# Fitting an antibody Fv to a Burkholderiales immunity protein

The site posed a mixed chemical problem: arginines and acidic side chains lay close to a cysteine and a group of nonpolar residues, mostly on helices. A binder had to cover the greasy surface without stranding the charges beside it. The target was a contact-dependent growth inhibition system immunity protein from Burkholderiales.

Target sequence: MLDFWGGSVMGVHRILRCLFSACLNQDFDLIFGTADDAIRAFFDHGSRDEVLAAIEEIRAIVNMNLQESEAQKLILEDLGSCYYYPADWPSAALWLNHVVGLLGG

Starting Fv: VH: EVQLQQSGPELVKPGASVKISCKASGYTFTSYFMNWVKQSHGKSLEWIGDIDPSLGSISYNQKFKARATLTVDKSSSTAYMELRSLTSEDSAVYYCVKTDWSGINKGGDTVWGTGTTVTVSS VL: DIVMTQSPASLAVSLGQRATISCRASKSVKFFGFIQLHWYQQKPGQPPKLLIYLASNLKSGVPVRFSGSGSGTDFTLNIHPVEEEDVATYYCQHQNPFGSTFGSGTKLEIK

Structure prediction before any mutation:
């Protein structure tokens, strides 16, 4: 956890903050077609260590066991995803575990 | 248009603290990181740290971590940098800098503040 | 912890000639494949001004006589032809979500 010791506690999601804003931006469907394709296209450029660090951030969120309203705020507002996962997924945990699968985790 | 207006010059004694403000306008404050950069004598640039106003997460340069505190006030779109236990080596110009969340965008979004001169004298 | 080594420290160039400024990173500056290297111009009494982002992209409004190139760890800023208004100090910068490092700067003067 790169920021775990730097003054943030469990809530430091710097890789996801950057990646959701970059690859799941307001134009992701025009650029990539689907959220899965955007995630694949972006993470194909990542080194193994970068991808593993992203997987660790995702798993840390899942392990927080947030209420769904809290998870929606975190993903859609705080992390900046323009992909509205509740339309396609029953929960944040299910969607995020799916993303880990896309990343080979 | 994007503007980062910083507080005025500070003259302080060794051992004191200083708190510099950076008021942002012309963009959505919570959509970008706010950085702080030290420039000594118009040459050496050192990154102090940054804060994500959305998550509240902070990343510090280890050189400054023990003495620097970064905060934001979202209601006033203002970022703050406090530096404690000042010495003459802290005499510098300090800038706030708005940057993209990832550094991946087209670069038009990076804006530097007006600068705040801090002079530490005995 | 990436060290940015910039050369030369100062450079004197005749009007109309080419100025070449070098920046070397101690390790890769890529973040998910994006080259996180930027170039700034600073004139006395002013904050730094972005010229080039992501190694080679010219910021809107910057004259086309500025160009950036490079990959891996070795990067170059070129100014051709050099004009009087280009007298300034130039810095390279690496930045990712965890930190940032600047080169030591190159002062450009007209010969």
């Amino acid at each position: 956890m790169l920021d775990f010791w730097g003054g943030s506690v469990m809530g430091v999601h710097r890789i996801l903050r950057c990646l959701f804003s970059a690859c799941l931006n307001q134009d992701f469907d025009l650029i990539f077609g689907t959220a899965d394709d955007a995630i694949r296209a972006f993470f194909d450029h990542g080194s193994r260590d970068e991808v593993l660090a992203a997987i660790e951030e995702i798993r840390a969120i899942v392990n927080m066991n947030l209420q769904e309203s809290e998870a929606q705020k975190l993903i859609l507002e705080d992390l900046g995803s323009c992909y509205y996962y509740p339309a396609d997924w029953p929960s944040a945990a299910l969607w995020l575990n799916h993303v880990v699968g896309l990343l080979g985790g | 248009e994007v503007q980062l207006q910083q507080s005025g010059p500070e003259l302080v004694k060794p051992g004191a603290s200083v708190k510099i403000s950076c008021k942002a306008s012309g963009y959505t404050f919570t959509s970008y990181f706010m950085n702080w950069v030290k420039q000594s004598h118009g040459k050496s640039l050192e990154w102090i740290g940054d804060i994500d106003p959305s998550l509240g997460s902070i990343s510090y340069n280890q050189k400054f971590k023990a003495r620097a505190t970064l905060t934001v006030d979202k209601s006033s779109s203002t970022a703050y940098m406090e530096l404690r236990s000042l010495t003459s080596e802290d005499s510098a110009v300090y800038y706030c800098v708005k940057t993209d969340w990832s550094g991946i965008n087209k670069g038009g979004d990076t804006v530097w503040g007006t600068g705040t001169t801090v002079t530490v004298s005995s | 912890d990436i060290v940015m080594t910039q050369s030369p420290a100062s450079l004197a160039v005749s009007l109309g000639q080419r100025a070449t400024i070098s920046c070397r990173a101690s390790k890769s500056v890529k973040f998910f494949g994006f080259i996180q290297l930027h170039w700034y111009q600073q004139k006395p009494g002013q904050p730094p001004k972005l010229l080039i982002y992501l190694a080679s992209n010219l910021k809107s409004g910057v004259p086309v006589r500025f160009s950036g190139s490079g990959s891996g760890t070795d990067f170059t800023l070129n100014i051709h032809p050099v004009e009087e208004e280009d007298v300034a100090t130039y810095y390279c910068q690496h930045q990712n979500p965890f930190g940032s490092t600047f080169g030591s700067g190159t002062k450009l003067e007209i010969k």

All structures and binding changes came from a prediction model's assessment of each variant, not from measurement. Binder residues are marked heavy or light and numbered sequentially along each chain; unmarked residues belong to the target. Each round mutated the template, meaning the best design up to that point.

## Round 1: light F31Y/F98I

Light Phe31 only grazed Cys18 and Glu50, while light Phe98 lay against Arg14 and Ile15. With tyrosine and isoleucine in their places, the modelled interaction got much weaker, and the pair was dropped. The Fv shifted, both new side chains met Trp5, and light Ile98 also reached Val9. Losing the ring beside Arg14 may have unseated the binder, though neither mutation was tested alone.

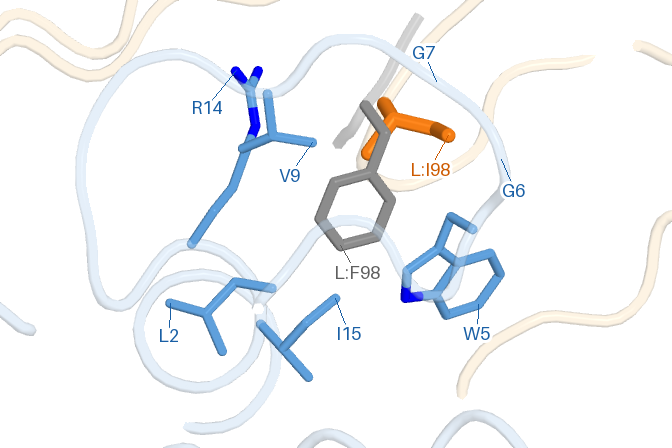
Light F98I near Trp5, Val9, Arg14 and Ile15, with the old side chain gray, the new one orange and target residues blue. Each close-up shows one of several predicted models, with close polar atoms joined by dashes; the discussion ignores those that don't recur across predictions.

## Round 2: heavy W101Y/G103P

Heavy Trp101, which covered Arg17, Cys18 and Ser21, became tyrosine, and heavy Gly103, which had no lasting contact, became proline. Computed binding went up, making this the template. In a shifted pose, heavy Tyr101 kept Arg17 while heavy Pro103 settled against Cys18, Ala22 and Phe42. Proline could have added nonpolar surface and stiffened the loop, but the gain belonged to the pair.

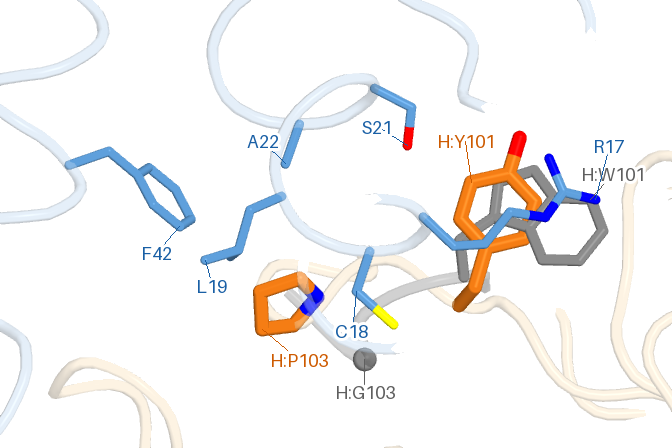
Heavy W101Y/G103P with Arg17, Cys18, Ser21, Ala22 and Phe42.

## Round 3: heavy D50Q/S54R/Y101I

Heavy Asp50 formed a salt bridge with Arg14, heavy Ser54 brushed Asp78, and heavy Tyr101 rested on Arg17. Replacing all three was predicted to impair binding, so the template stayed. Heavy Gln50 held no stable contact, and heavy Ser57 lost its hydrogen bonds to Arg14. Heavy Ile101 still met Arg17, while heavy Arg54 bonded to the Glu77 backbone but brought positive charge near Arg17. A poorer charge match seemed the likely cause.

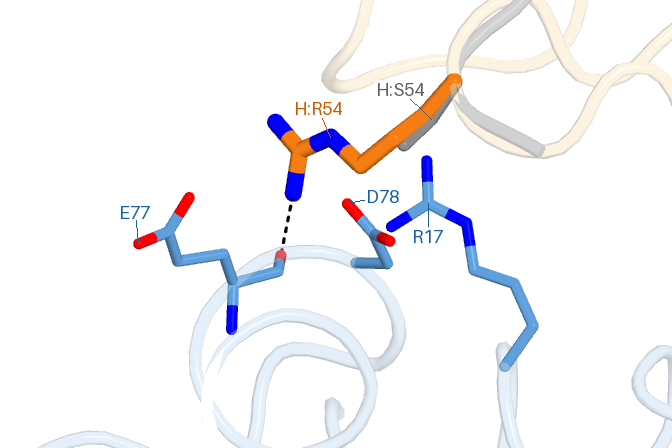
Heavy S54R beside Arg17, Glu77 and Asp78.

## Round 4: heavy D52R/I58T

Arginine replaced heavy Asp52, the salt-bridge partner of Arg17, and threonine replaced heavy Ile58, which skimmed Gly11 and Arg14. Computed binding went down sharply, and neither was kept. Heavy Arg52 bonded to the Asp78 backbone but sat against Arg17, and heavy Thr58 scarcely reached Arg14. The pose moved, and heavy Ser57 let go of Arg14. Repulsion between the neighboring arginines was a plausible explanation.

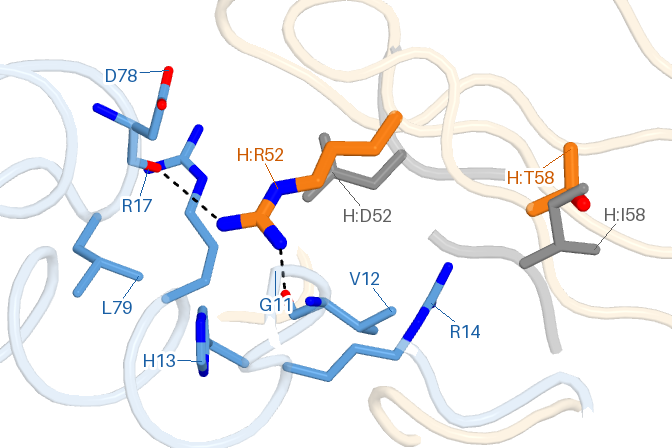
Heavy D52R/I58T with Gly11, Arg14, Arg17 and Asp78.

## Round 5: heavy S102D

Heavy Ser102, in marginal contact with Cys18 and Ala22, became aspartate. The modelled interaction was essentially unchanged, and the template kept serine. Heavy Asp102 leaned on Ser21 and Ala22 while heavy Pro103 lost Phe42, perhaps an even trade.

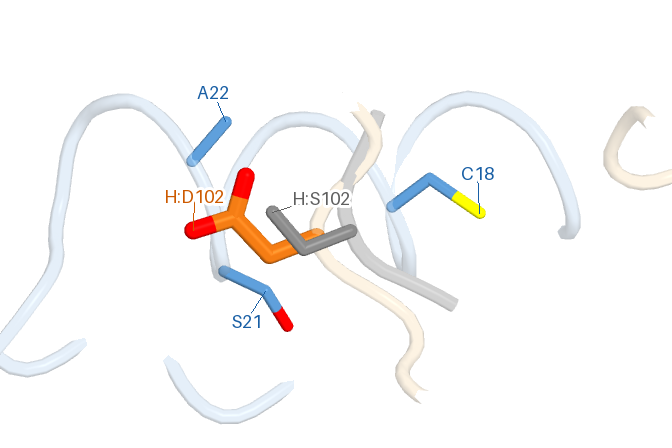
Heavy S102D next to Cys18, Ser21 and Ala22.

## Round 6: heavy S54A and light G99T

Heavy Ser54 made only glancing contact with Asp78, and light Gly99 had no regular partner. With alanine and threonine there, computed binding held about level, and the template stood. Heavy Ala54 stayed at the fringe of Arg17 and Asp78, light Thr99 did not engage the target, and some packing around Arg17 and Cys18 was lost or rearranged. Neither position appeared to bear much load.

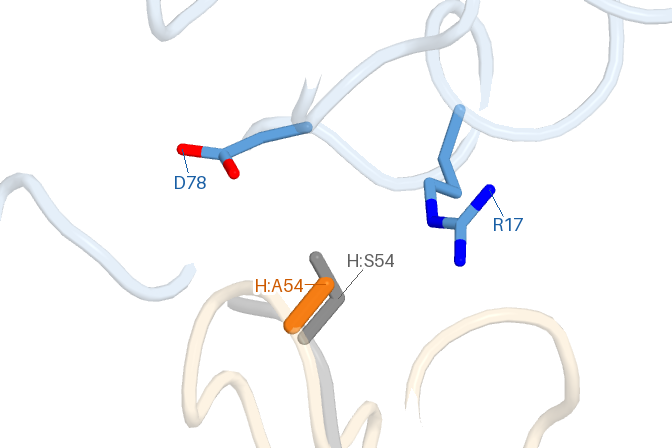
Heavy S54A near Arg17 and Asp78.

## Round 7: light Q95W

Light Gln95, which made no persistent target contact, became tryptophan. This mutation was predicted to boost binding and entered the template. The indole reached Cys18, and heavy Ser57 gained a hydrogen bond to the Gly11 backbone, although heavy Ser59 lost one to Arg14 and heavy Pro103 left Phe42. The large ring probably filled space over the cysteine that glutamine had left open.

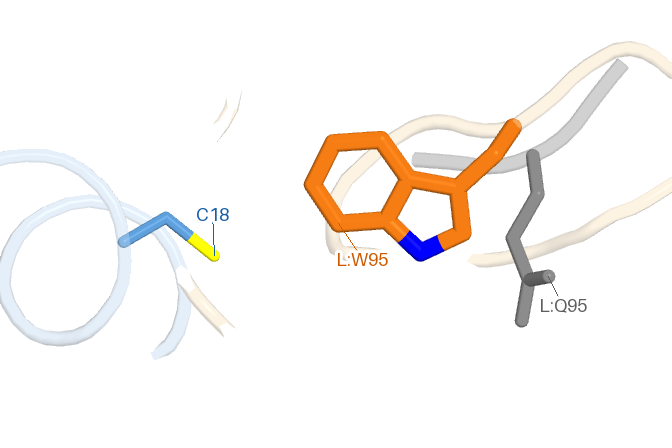
Light Q95W beside Cys18.

## Round 8: heavy S102D and light F34I/G99T

Heavy Ser102 now lay against Ser21, light Phe34 against Phe42, and light Gly99 still had no partner. With the three mutations together, the modelled interaction got stronger, and all were carried forward. Heavy Asp102 touched Ser21 and Ala22, light Ile34 retained Phe42, and light Thr99 remained unengaged. Elsewhere, light Phe31 gained Cys18 and light Phe98 gained Gly11, while heavy Asp52 lost its salt bridge to Arg17.

Closer light-chain packing may have outweighed that loss. Only light F34I was previously untried, but the template had changed since rounds 5 and 6, so it could not take sole credit.

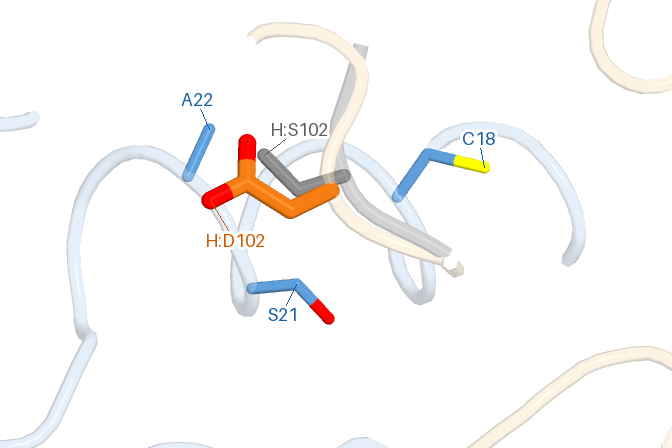
Heavy S102D with Cys18, Ser21 and Ala22.

## Round 9: heavy D52S and light F31N/I34L

Heavy Asp52 by now only skirted Arg14 and Arg17, whereas light Phe31 covered Cys18 and Leu19 and light Ile34 met Phe42. Mutating them was predicted to diminish binding greatly, and the variant was set aside. It could not be placed reliably on the target, so no new contacts explained the result. Polar asparagine facing a nonpolar patch was one possible cause.

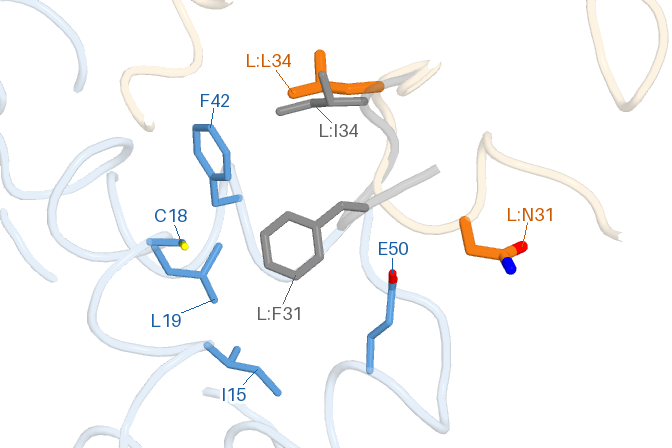
Light F31N/I34L overlaid on the template's pose, near Cys18, Leu19 and Phe42.

## Round 10: light F31P

Proline alone replaced light Phe31, the ring over Cys18 and Leu19. Computed binding went down steeply, and phenylalanine stayed. Light Pro31 merely brushed Glu50, the Fv moved, and heavy-chain hydrogen bonds to Val12, Arg14 and Asp78 disappeared. Lost packing, perhaps with an altered loop shape, seemed to disturb both chains' contacts.

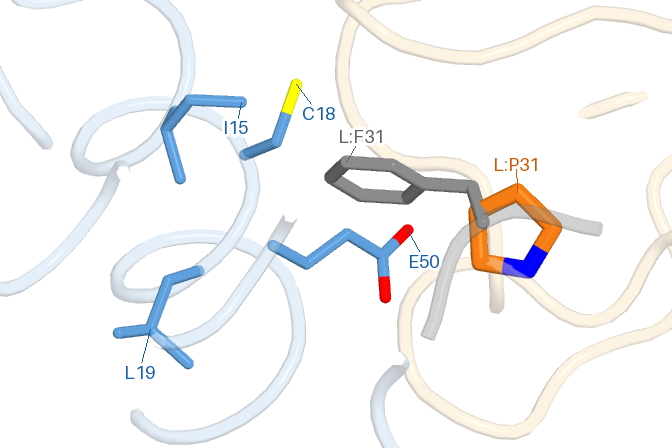
Light F31P among Ile15, Cys18, Leu19 and Glu50.

## Round 11: heavy S54T and light F32Y/G33H

Heavy Ser54 hydrogen-bonded to Asp78. Light Phe32 nestled among Ile15, Leu19, Phe43, Gly46, Glu50 and Val51, and light Gly33 paired backbone to backbone with His45. After these three were mutated, the modelled interaction got far weaker, leaving the template as it was.

In the shifted pose, light Tyr32 kept a backbone bond to Glu50 but lay on Cys23, Ala41, Phe42 and His45. Light His33 and heavy Thr54 touched their old partners without hydrogen bonds. The pocket may have had no room for a hydroxyl, or the loop may have needed glycine's flexibility.

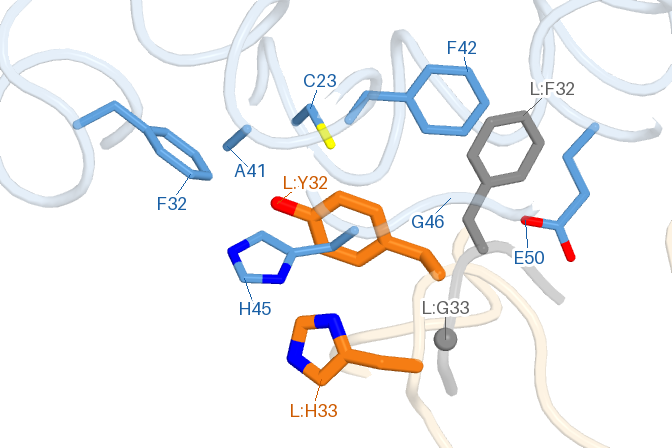
Light F32Y/G33H with Cys23, Ala41, Phe42, His45 and Glu50.

## Round 12: heavy I58T

Heavy Ile58, whose backbone bonded to that of Gly11, became threonine. Predicted binding hardly moved, and the mutation was not adopted. Heavy Thr58 had only faint contacts with Met10, Gly11 and Arg14. This tolerance pointed to heavy D52R as the likelier trouble in round 4, though the templates differed.

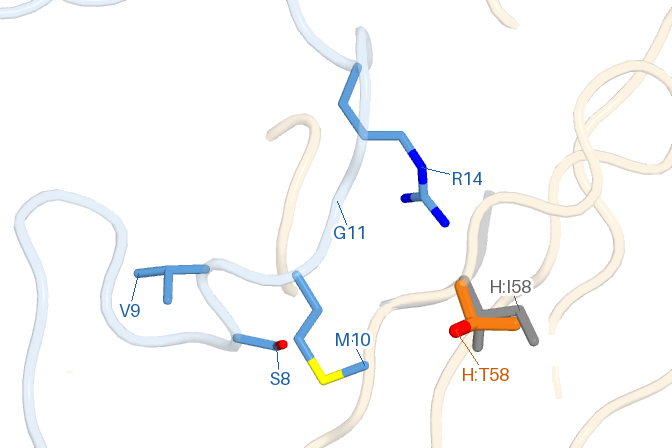
Heavy I58T near Met10, Gly11 and Arg14.

## Round 13: heavy T30A

Alanine replaced heavy Thr30, which only just reached Arg17. Computed binding stayed about the same, and the template was retained. Heavy Ala30 made no consistent contact, suggesting that this peripheral position contributed little.

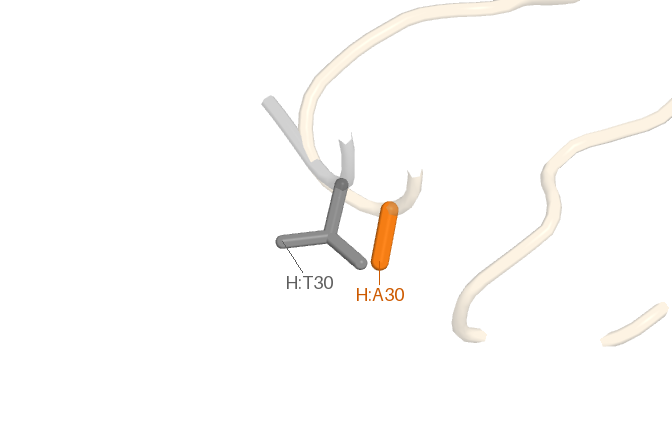
Heavy T30A, with no target residue near enough to draw.

## Round 14: light F31G

Glycine removed the side chain with which light Phe31 covered Cys18 and Leu19. The mutation was predicted to impair binding and was discarded. Light Gly31 only grazed Glu50, and the pose shifted, giving up heavy-chain hydrogen bonds as in round 10, although the salt bridge from heavy Asp52 to Arg17 returned. Since flexible glycine and rigid proline both fell short, the missing ring was the likely common cause.

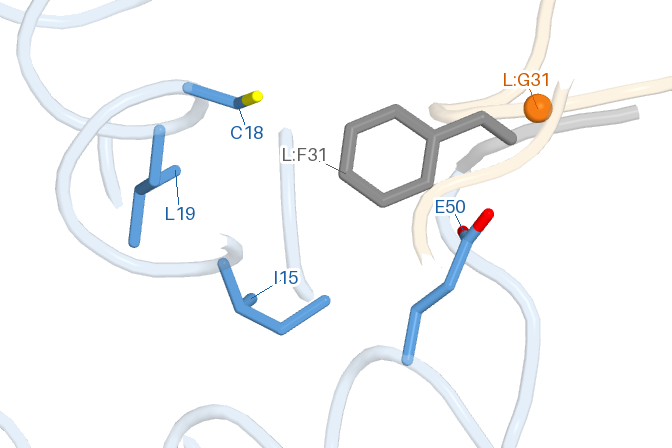
Light F31G with Ile15, Cys18, Leu19 and Glu50.

## Round 15: heavy S57N and light P97A

Heavy Ser57 hydrogen-bonded to Arg14 and the Val12 backbone, while light Pro97 pressed against Arg14 and Cys18. With asparagine and alanine substituted, the modelled interaction got weaker, and both were dropped. Heavy Asn57 traded those bonds for contact with Gly11. Light Ala97 kept its packing and backbone bond to Arg14 but lost Cys18. Either loss could have mattered, and new bonds to Arg17 apparently did not compensate.

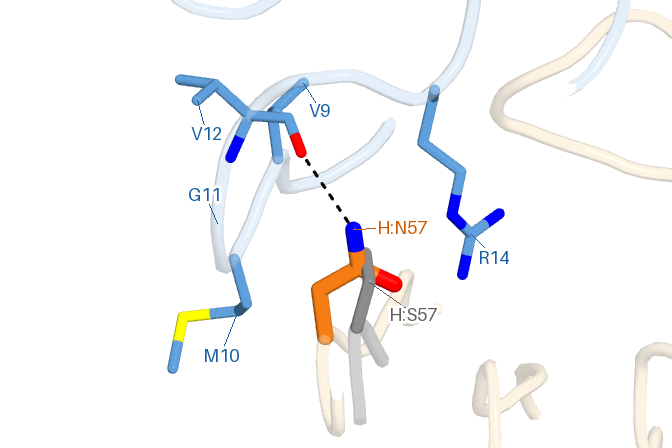
Heavy S57N beside Gly11, Val12 and Arg14.

## Round 16: heavy F33H/D50N and light F98Q

All three original residues met Arg14: heavy Asp50 through a salt bridge and a backbone hydrogen bond, and the phenylalanines through packing. Heavy Phe33 also touched Cys18, and light Phe98 touched Gly11 and Ile15. Computed binding went far down, and the template stood. No dependable pose emerged, so stripping charge and nonpolar cover from Arg14 remained only an inferred cause.

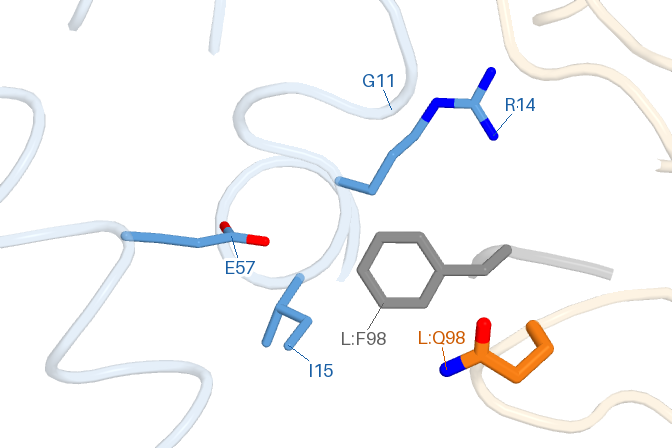
Light F98Q overlaid on the template's pose, near Gly11, Arg14, Ile15 and Glu57.

## What this target wanted

The best design came from round 8 and carried heavy W101Y/S102D/G103P and light F34I/Q95W/G99T. Its interface was confidently predicted, and its modelled interaction was much stronger than the starting Fv's.

Final Fv: VH: EVQLQQSGPELVKPGASVKISCKASGYTFTSYFMNWVKQSHGKSLEWIGDIDPSLGSISYNQKFKARATLTVDKSSSTAYMELRSLTSEDSAVYYCVKTDYDPINKGGDTVWGTGTTVTVSS VL: DIVMTQSPASLAVSLGQRATISCRASKSVKFFGIIQLHWYQQKPGQPPKLLIYLASNLKSGVPVRFSGSGSGTDFTLNIHPVEEEDVATYYCQHWNPFTSTFGSGTKLEIK

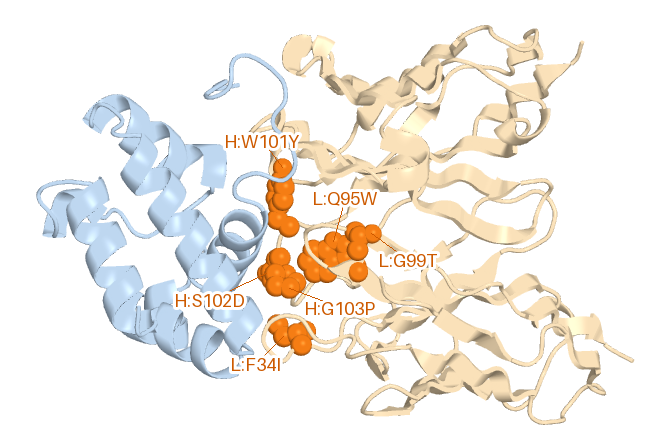
The whole final complex, with the target pale blue, the binder pale orange and side chains that differ from the start as orange spheres.

The predictions favored surrounding Arg14 with a carboxylate at heavy 50, a small hydrogen-bonding serine at heavy 57, aromatic rings at heavy 33 and light 98, and proline at light 97, although these were only mutated in combinations. They also favored nonpolar cover around Cys18 and Leu19, where single mutations supported tryptophan at light 95 and phenylalanine at light 31, with heavy Pro103 alongside. In the preferred pose, light Phe32 filled the neighboring pocket, light Gly33 bonded to the His45 backbone, and light Ile34 and heavy Ile104 covered Phe42.

Alanine at heavy 30 or 54 and threonine at heavy 58 were tolerated, and the salt bridge to Arg17 appeared dispensable. The predictions disfavored designs that put positive charge beside Arg17, neutralized the acidic partner of Arg14, removed the ring at light 31, or added polar bulk at light 32 and 33.